# Shaping a minibinder for an HxlR family regulator

The target is an HxlR family transcriptional regulator from Flavobacteriaceae, and the sequence used here may be a single domain of it. The binding site is a largely helical surface with hydrophobic side chains and several charged neighbours.

Target sequence: MSLIGTKWKPLILFHLLEGGLRSGVLQKKILGISNKMFTQTVRELEKDGLITRTVFPVVPPKVEYRLSPRGKSLEAILRSLDKWGLEDCKK

Starting design, a 91-residue helical minibinder: SNAEIISKLLRLLRRMKKDPKERREAAEEFLEILRELINAQGNPENKEKLEEVKKRVKKNDKPEDEKELIKSLIMLFFDVAIDLIAKKENQ

This is the structural model for those sequences.
Amino acid sequence: MSLIGTKWKPLILFHLLEGGLRSGVLQKKILGISNKMFTQTVRELEKDGLITRTVFPVVPPKVEYRLSPRGKSLEAILRSLDKWGLEDCKK
Amino acid sequence: SNAEIISKLLRLLRRMKKDPKERREAAEEFLEILRELINAQGNPENKEKLEEVKKRVKKNDKPEDEKELIKSLIMLFFDVAIDLIAKKENQ
Repeated sequence: MSLIGTKWKPLILFHLLEGGLRSGVLQKKILGISNKMFTQTVRELEKDGLITRTVFPVVPPKVEYRLSPRGKSLEAILRSLDKWGLEDCKK
Repeated sequence: SNAEIISKLLRLLRRMKKDPKERREAAEEFLEILRELINAQGNPENKEKLEEVKKRVKKNDKPEDEKELIKSLIMLFFDVAIDLIAKKENQ
């Protein structure tokens, strides 16, 4: 369903409110998201200027996502949407 | 201010969830506020989404349709909030 597919952006941003997360950790916090949808969504959020992506030069490479200052300005909205409607969208 | 508008929108969402008798009236008020924001932004994609959601508000004749209406309102709200925060520039 198209509306359910668009819910991934607020869910990703919500989980980054507490700080940056490793790519795999972030993906695991979002129940039901595929690798393809996760990759597409973080790419869109980066293009929107809402998150930043950092690659650490270790083996294997670590990728971390973090809210930009603009992404952080969504905090009140994200916390209210989580409390209200994101769980209802799981059906 | 934007903060006051956002707070009002969040209160309307809570009213829609808690009180079925107020749900339609709250949804209509919520949608009117979003319409004003969308018109000020000038984003044609959000204008198109607004028209789709308006049809759901007028068509809403079953309880299960109300849940889908609320989901549509939440996602439109998030899209409008992104547009407000990301600014119109390519940042």

Nothing here is measured in a lab: the structures are predicted, and each outcome reflects how a computer model rates the interface. Every round makes one mutation in the baseline, the best design so far, and is compared with it.

## The binder's tail and helix 1

What happens with Gln91→Tyr? The binder's Gln91 sits in the terminal loop and has no lasting contact with the target. The mutation is expected to make little difference, and the baseline stays. Tyrosine finds no steady partner either, which probably explains the indifference.

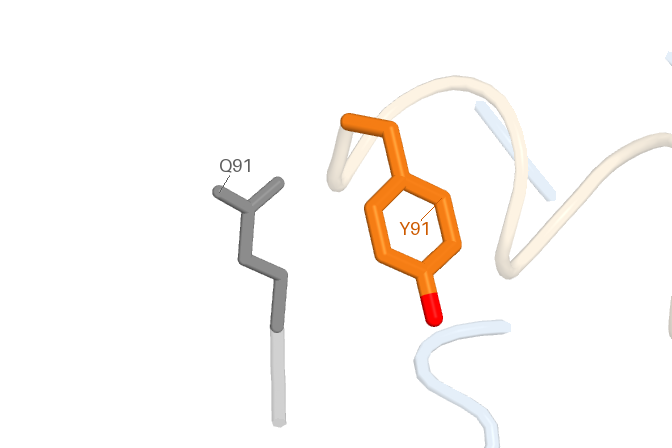
Gln91→Tyr, with the old side chain gray and the new one orange; target residues are blue in these close-ups, but none is near enough to appear here. Dashes in these pictures mark polar contacts in a single prediction; the discussion ignores those that don't recur across predictions.

How does Lys17→Glu fare? On binder helix 1, Lys17 rests against target Trp84 and hydrogen-bonds to its backbone. Reversing the charge is expected to help greatly, and Glu17 enters the baseline.

The glutamate still lies against Trp84, hydrogen-bonds to target Ser80 and Trp84, and forms a salt bridge with target Lys83. Binder Lys67 and Lys71 also settle against Trp84, and binder Ile74 against Ser80. An acid likely suits a spot where the old lysine faced another positive charge.

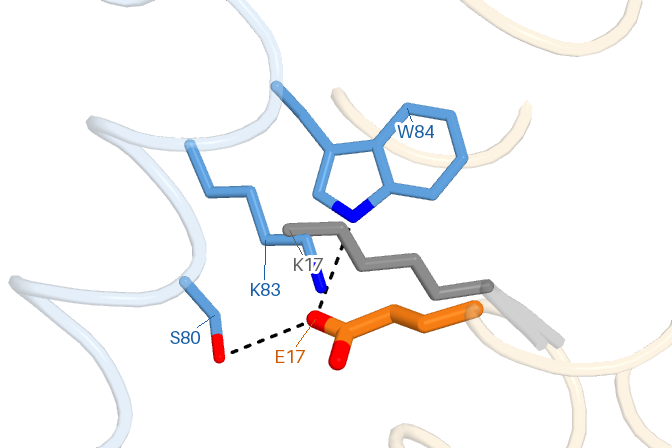
Lys17→Glu beside target Ser80, Lys83 and Trp84, with the old binder laid onto the new pose.

## The contact face of helix 4

What does Ile74→His do? Binder Ile74, on helix 4, fits against target Ser80, Leu81 and Trp84. Histidine is expected to hurt badly and is not kept. It touches the same residues and hydrogen-bonds to Ser80, while binder Glu17 loses its own bond to that serine. The new bond probably cannot repay the cost of putting a polar group against leucine and tryptophan.

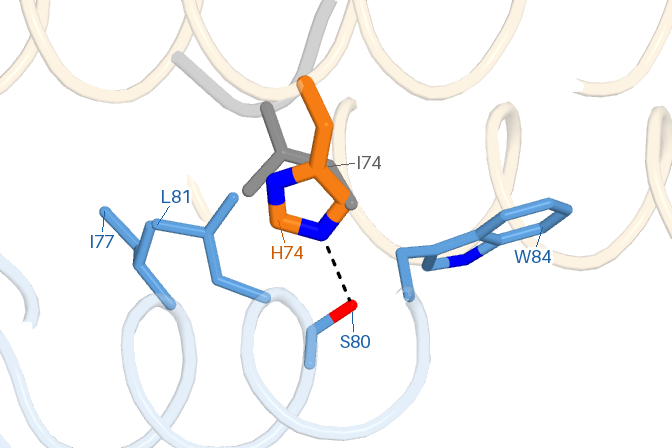
Ile74→His among target Ile77, Ser80, Leu81 and Trp84.

And Phe77→Leu? The binder's Phe77 leans on the target's Ile77. This mutation is expected to hurt, so phenylalanine stays. Leucine still reaches the isoleucine, though the bond from binder Glu17 to target Ser80 disappears. The smaller side chain may cover this hydrophobic spot less fully than a ring does.

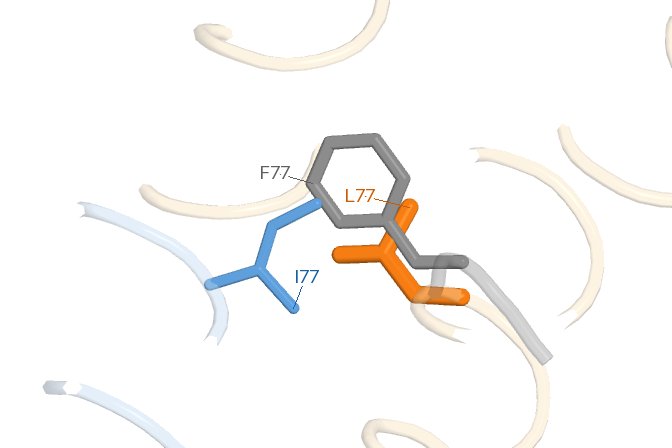
Phe77→Leu next to target Ile77.

What follows from Lys71→Phe? Binder Lys71 lies along target Trp84 and Gly85, where the target's helix gives way to a loop. The swap is expected to help, and Phe71 joins Glu17 in the baseline.

The ring keeps both neighbours and also reaches target Lys7, Leu81 and Leu86. Binder Phe78 gains contact with Leu81, although binder Ile85 loses a backbone hydrogen bond to target Arg70. Phenylalanine seems to fill a mostly nonpolar recess that lysine only skirted.

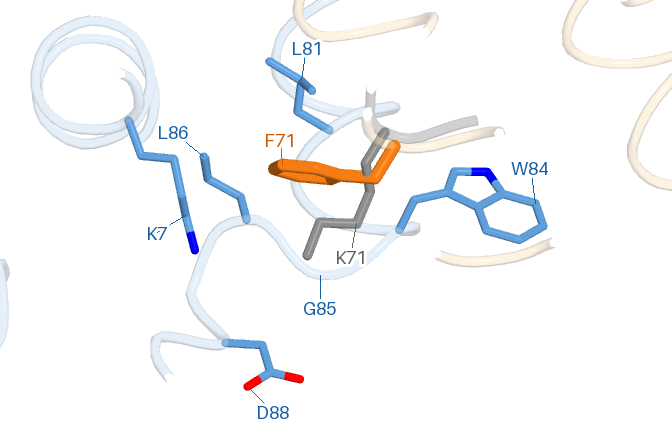
Lys71→Phe with target Lys7, Leu81, Trp84, Gly85, Leu86 and Asp88.

What about Lys67→Trp? One helical turn earlier, binder Lys67 rests on target Trp84. Tryptophan here is expected to hurt severely, and the baseline keeps its lysine. The new ring also touches Trp84, but binder Met75 loses touch with target Thr6. With the acidic target Asp88 nearby, this position may be poorly suited to a mostly hydrophobic side chain.

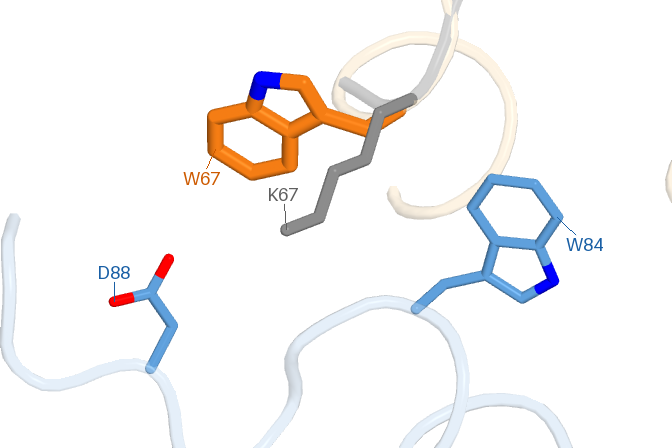
Lys67→Trp near target Trp84 and Asp88.

How does Lys67→His compare? The same binder lysine, lying on target Trp84, is replaced. No real change is expected, so the baseline stands. Histidine keeps that contact and hydrogen-bonds to the backbone of Trp84. Elsewhere, binder Ile85 regains its bond to target Arg70, and binder Glu17 no longer rests on target Lys83. A polar ring appears to be an adequate substitute for lysine.

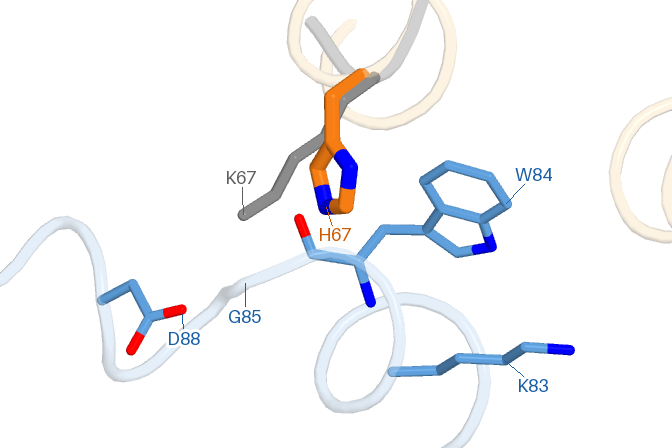
Lys67→His with target Lys83, Trp84, Gly85 and Asp88.

## Helix 3 and the surface around target Leu81

What comes of Arg56→Tyr? Arg56, on binder helix 3, only grazes target Leu3. The mutation is expected to be about neutral and is not carried forward. Tyrosine makes no consistent contact, suggesting that this position contributes little to the interface.

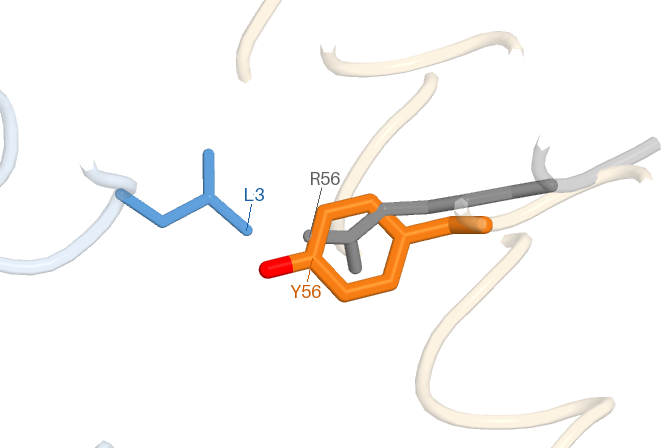
Arg56→Tyr near target Leu3.

What is the effect of Phe71→Asp? Binder Phe71 nestles among target Lys7, Leu81, Trp84, Gly85 and Leu86. Aspartate is expected to hurt a great deal, and Phe71 remains. The variant has no reliably predicted binding arrangement, so its contacts cannot be read. A short, charged side chain would presumably leave the recess unfilled and be costly to shield from water.

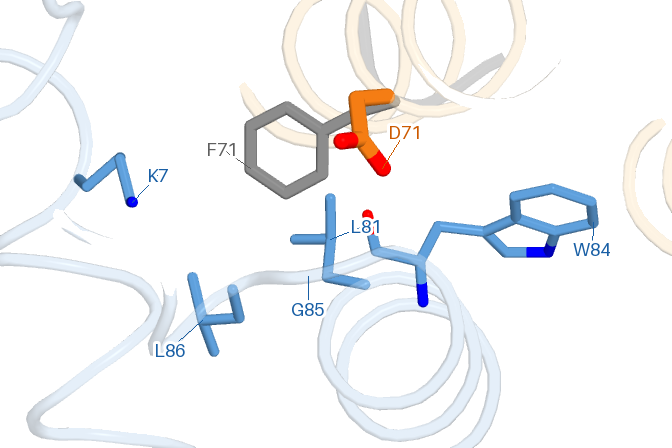
Phe71→Asp, laid onto the earlier design's pose, with target Lys7, Leu81, Trp84, Gly85 and Leu86.

Where does Ile74→Arg lead? This round returns to the binder isoleucine that meets target Ser80, Leu81 and Trp84. The mutation is expected to hurt heavily and is dropped. Again, the binder cannot be placed on the target with confidence. Taken with the histidine result, this suggests that the position needs a compact, nonpolar side chain.

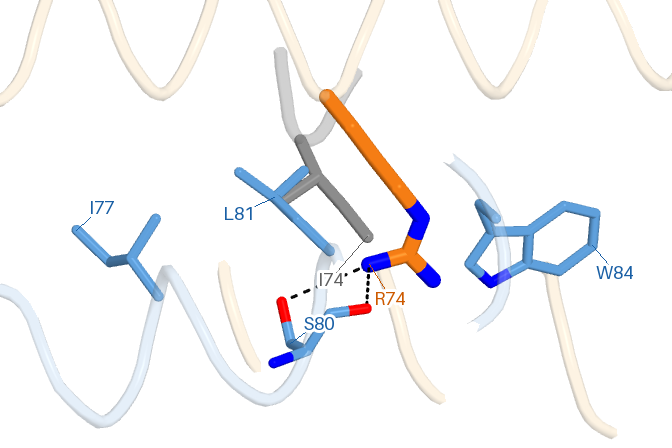
Ile74→Arg with target Ile77, Ser80, Leu81 and Trp84.

## Where helices 1 and 4 meet the target

What does Leu10→Ala change? In the baseline, Leu10 of binder helix 1 touches target Ala76. Shortening it is expected to hurt, so leucine is retained. Alanine has no steady target contact, and binder Phe71 loses touch with target Lys7, although binder Ile85 recovers its bond to target Arg70. A methyl group is probably too short to span the gap between the helices.

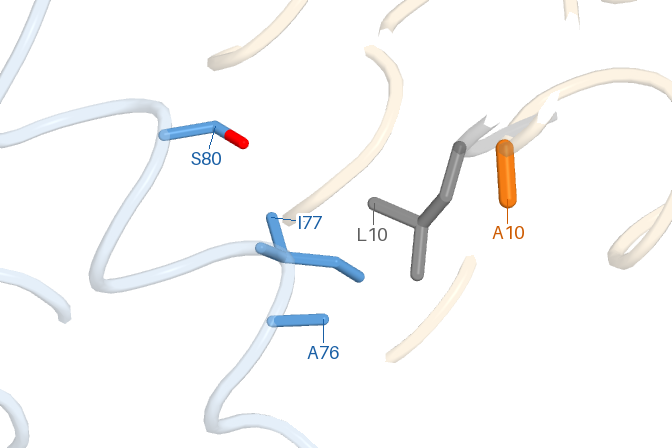
Leu10→Ala opposite target Ala76, Ile77 and Ser80.

How does Phe71→Trp turn out? Binder Phe71 occupies the recess lined by target Lys7, Leu81 and Trp84 to Leu86. The larger ring is expected to hurt sharply, leaving the baseline unchanged.

Tryptophan keeps Lys7 and Leu86 but loses Leu81, Trp84 and Gly85. Binder Lys67 also comes away from Trp84, and binder Ile74 from target Ser80, despite some new contacts farther along the interface. The recess seems to select for size as well as hydrophobicity, with too little room for tryptophan.

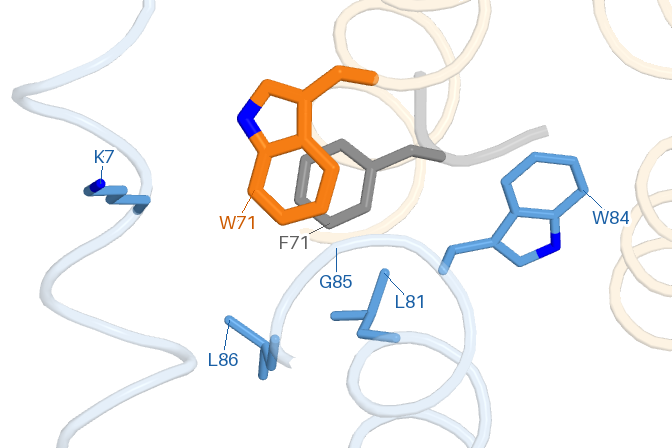
Phe71→Trp with target Lys7, Leu81, Trp84, Gly85 and Leu86.

And what of Lys67→Leu? The binder lysine on target Trp84 is exchanged once more. Leucine is expected to hurt considerably and is set aside. It still touches Trp84, and binder Met75 gains contact with target Lys7, so the contacts alone do not explain the drop. Since histidine is tolerated while leucine and tryptophan are not, polarity probably matters more than size here.

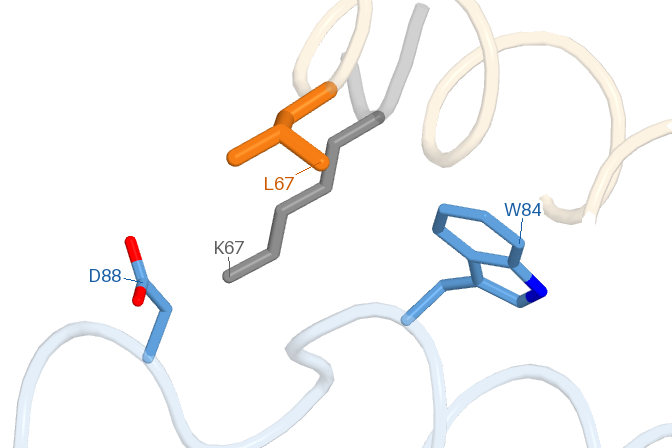
Lys67→Leu beside target Trp84 and Asp88.

What happens with Glu17→Tyr? In the current baseline, binder Glu17 lies against target Lys83 and Trp84 and forms a salt bridge with the lysine. The mutation is expected to hurt greatly, so glutamate stays.

The binder shifts, and tyrosine ends up against target Asp88 and Cys89. Binder Lys67 and Ile70 leave Trp84 as binder Arg14 moves onto it, and binder Phe71 loses target Leu81. Removing the charge pair and adding bulk likely upsets the alignment of both helices.

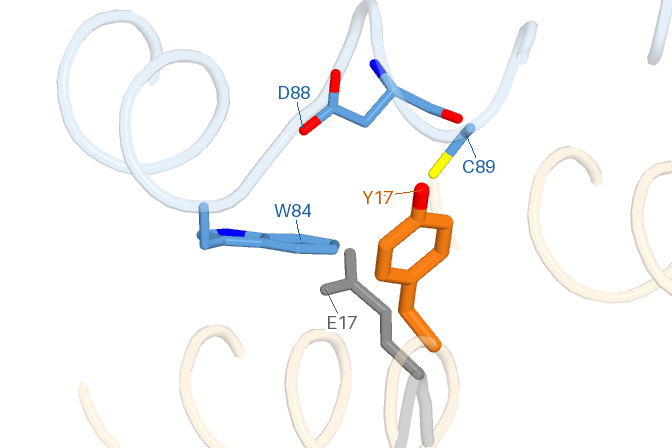
Glu17→Tyr with target Trp84, Asp88 and Cys89, the old binder laid onto the new pose.

## Around the rim of the site

What does Ile82→Leu bring? Toward the far end of helix 4, binder Ile82 sits against target Leu50. The swap is expected to neither help nor hurt appreciably, and isoleucine stays. Leucine only brushes target Lys9, Leu50 and Leu74, and binder Met75 loses target Thr6. This spot apparently tolerates a change of shape between similar hydrophobic residues.

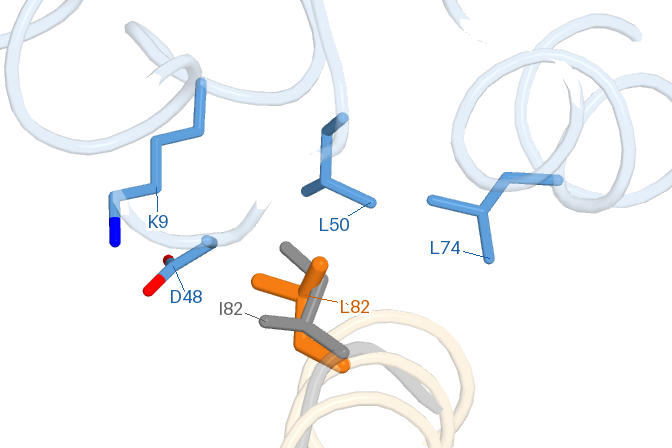
Ile82→Leu with target Lys9, Asp48, Leu50 and Leu74.

How does Glu17→Arg play out? Binder Glu17 pairs with target Lys83 and rests on target Trp84. Arginine is expected to hurt badly and is not adopted.

It touches Trp84 and hydrogen-bonds to the backbone of Lys83, but the salt bridge is gone and the binder moves. Binder Phe71 loses target Leu81 and Trp84, and binder Lys67 loses Trp84. Lysine, tyrosine and arginine all fare far worse than glutamate, which points to a preference for negative charge.

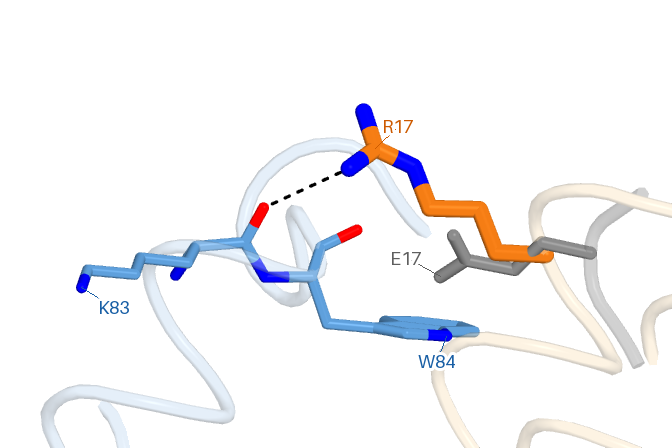
Glu17→Arg beside target Lys83 and Trp84, with the old binder laid onto the new pose.

What about Lys49→Arg? Lys49, on binder helix 3, makes no steady contact with the target. The mutation is expected to help, and Arg49 becomes part of the baseline. Arginine has no steady target partner either, so the contacts leave this gain unexplained.

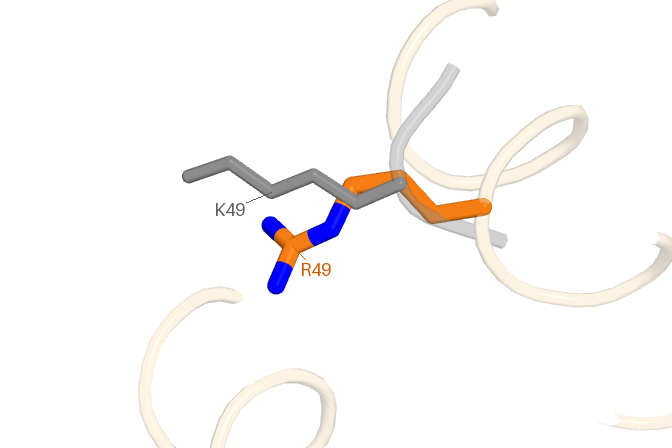
Lys49→Arg, with no target residue close enough to be drawn.

What results from Glu66→Gln? Binder Glu66, on helix 4, has no regular contact with the target. Removing its charge is expected to hurt, so it is retained. Glutamine also stays clear of the target, while binder Glu17 trades its packing on target Lys83 for a salt bridge. These contacts offer no clear reason for the loss.

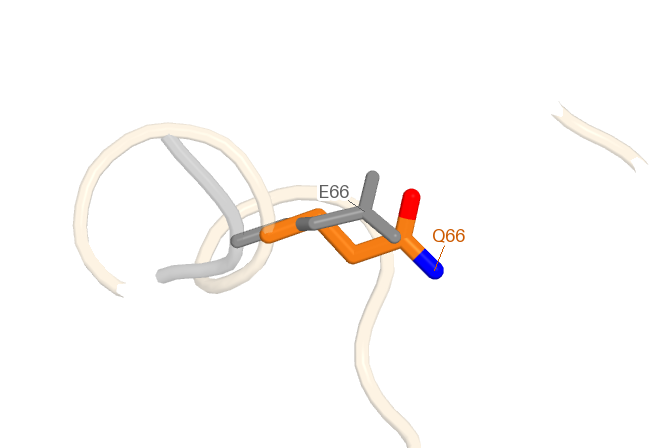
Glu66→Gln, with no target residue near enough to show.

## What this target wants from a binder

The best design carries Lys17→Glu, Lys71→Phe and Lys49→Arg. It is expected to be far better than the starting design, and its interface is predicted with confidence.

Final sequence: SNAEIISKLLRLLRRMEKDPKERREAAEEFLEILRELINAQGNPENKERLEEVKKRVKKNDKPEDEKELIFSLIMLFFDVAIDLIAKKENQ

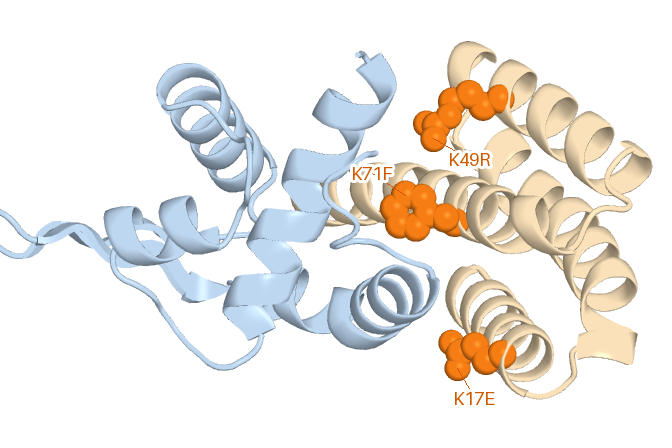
The final complex, with the target pale blue, the binder pale orange and the side chains that differ from the start as orange spheres.

The predictions favor a hydrophobic face on binder helix 4, with each side chain sized to its spot. Binder position 71 does best with phenylalanine against target Leu81, Trp84, Gly85 and Leu86. Binder position 74 favors isoleucine over polar alternatives, and position 77 favors phenylalanine over leucine. Position 82 accepts isoleucine or leucine. Binder Ile70, Met75, Phe78 and Ile85 complete this face, with Phe78 reaching into the patch around target Pro10, Leu13 and Leu78, but their requirements are untested.

Around that core, the predictions favor the reach of leucine at binder position 10 and glutamate at position 17, beside target Ser80, Lys83 and Trp84. Binder position 67 favors a polar residue, lysine or histidine. In the final model its lysine forms a salt bridge with target Asp88, as binder Glu89 does with target Arg70. Binder Arg49 and Glu66 are also favored, for reasons the interface does not reveal.

The changes predicted to be most damaging, and so the ones to avoid, are a basic residue or tyrosine at binder position 17, leucine or tryptophan at 67, aspartate or an oversized ring at 71, and a polar or charged side chain at 74.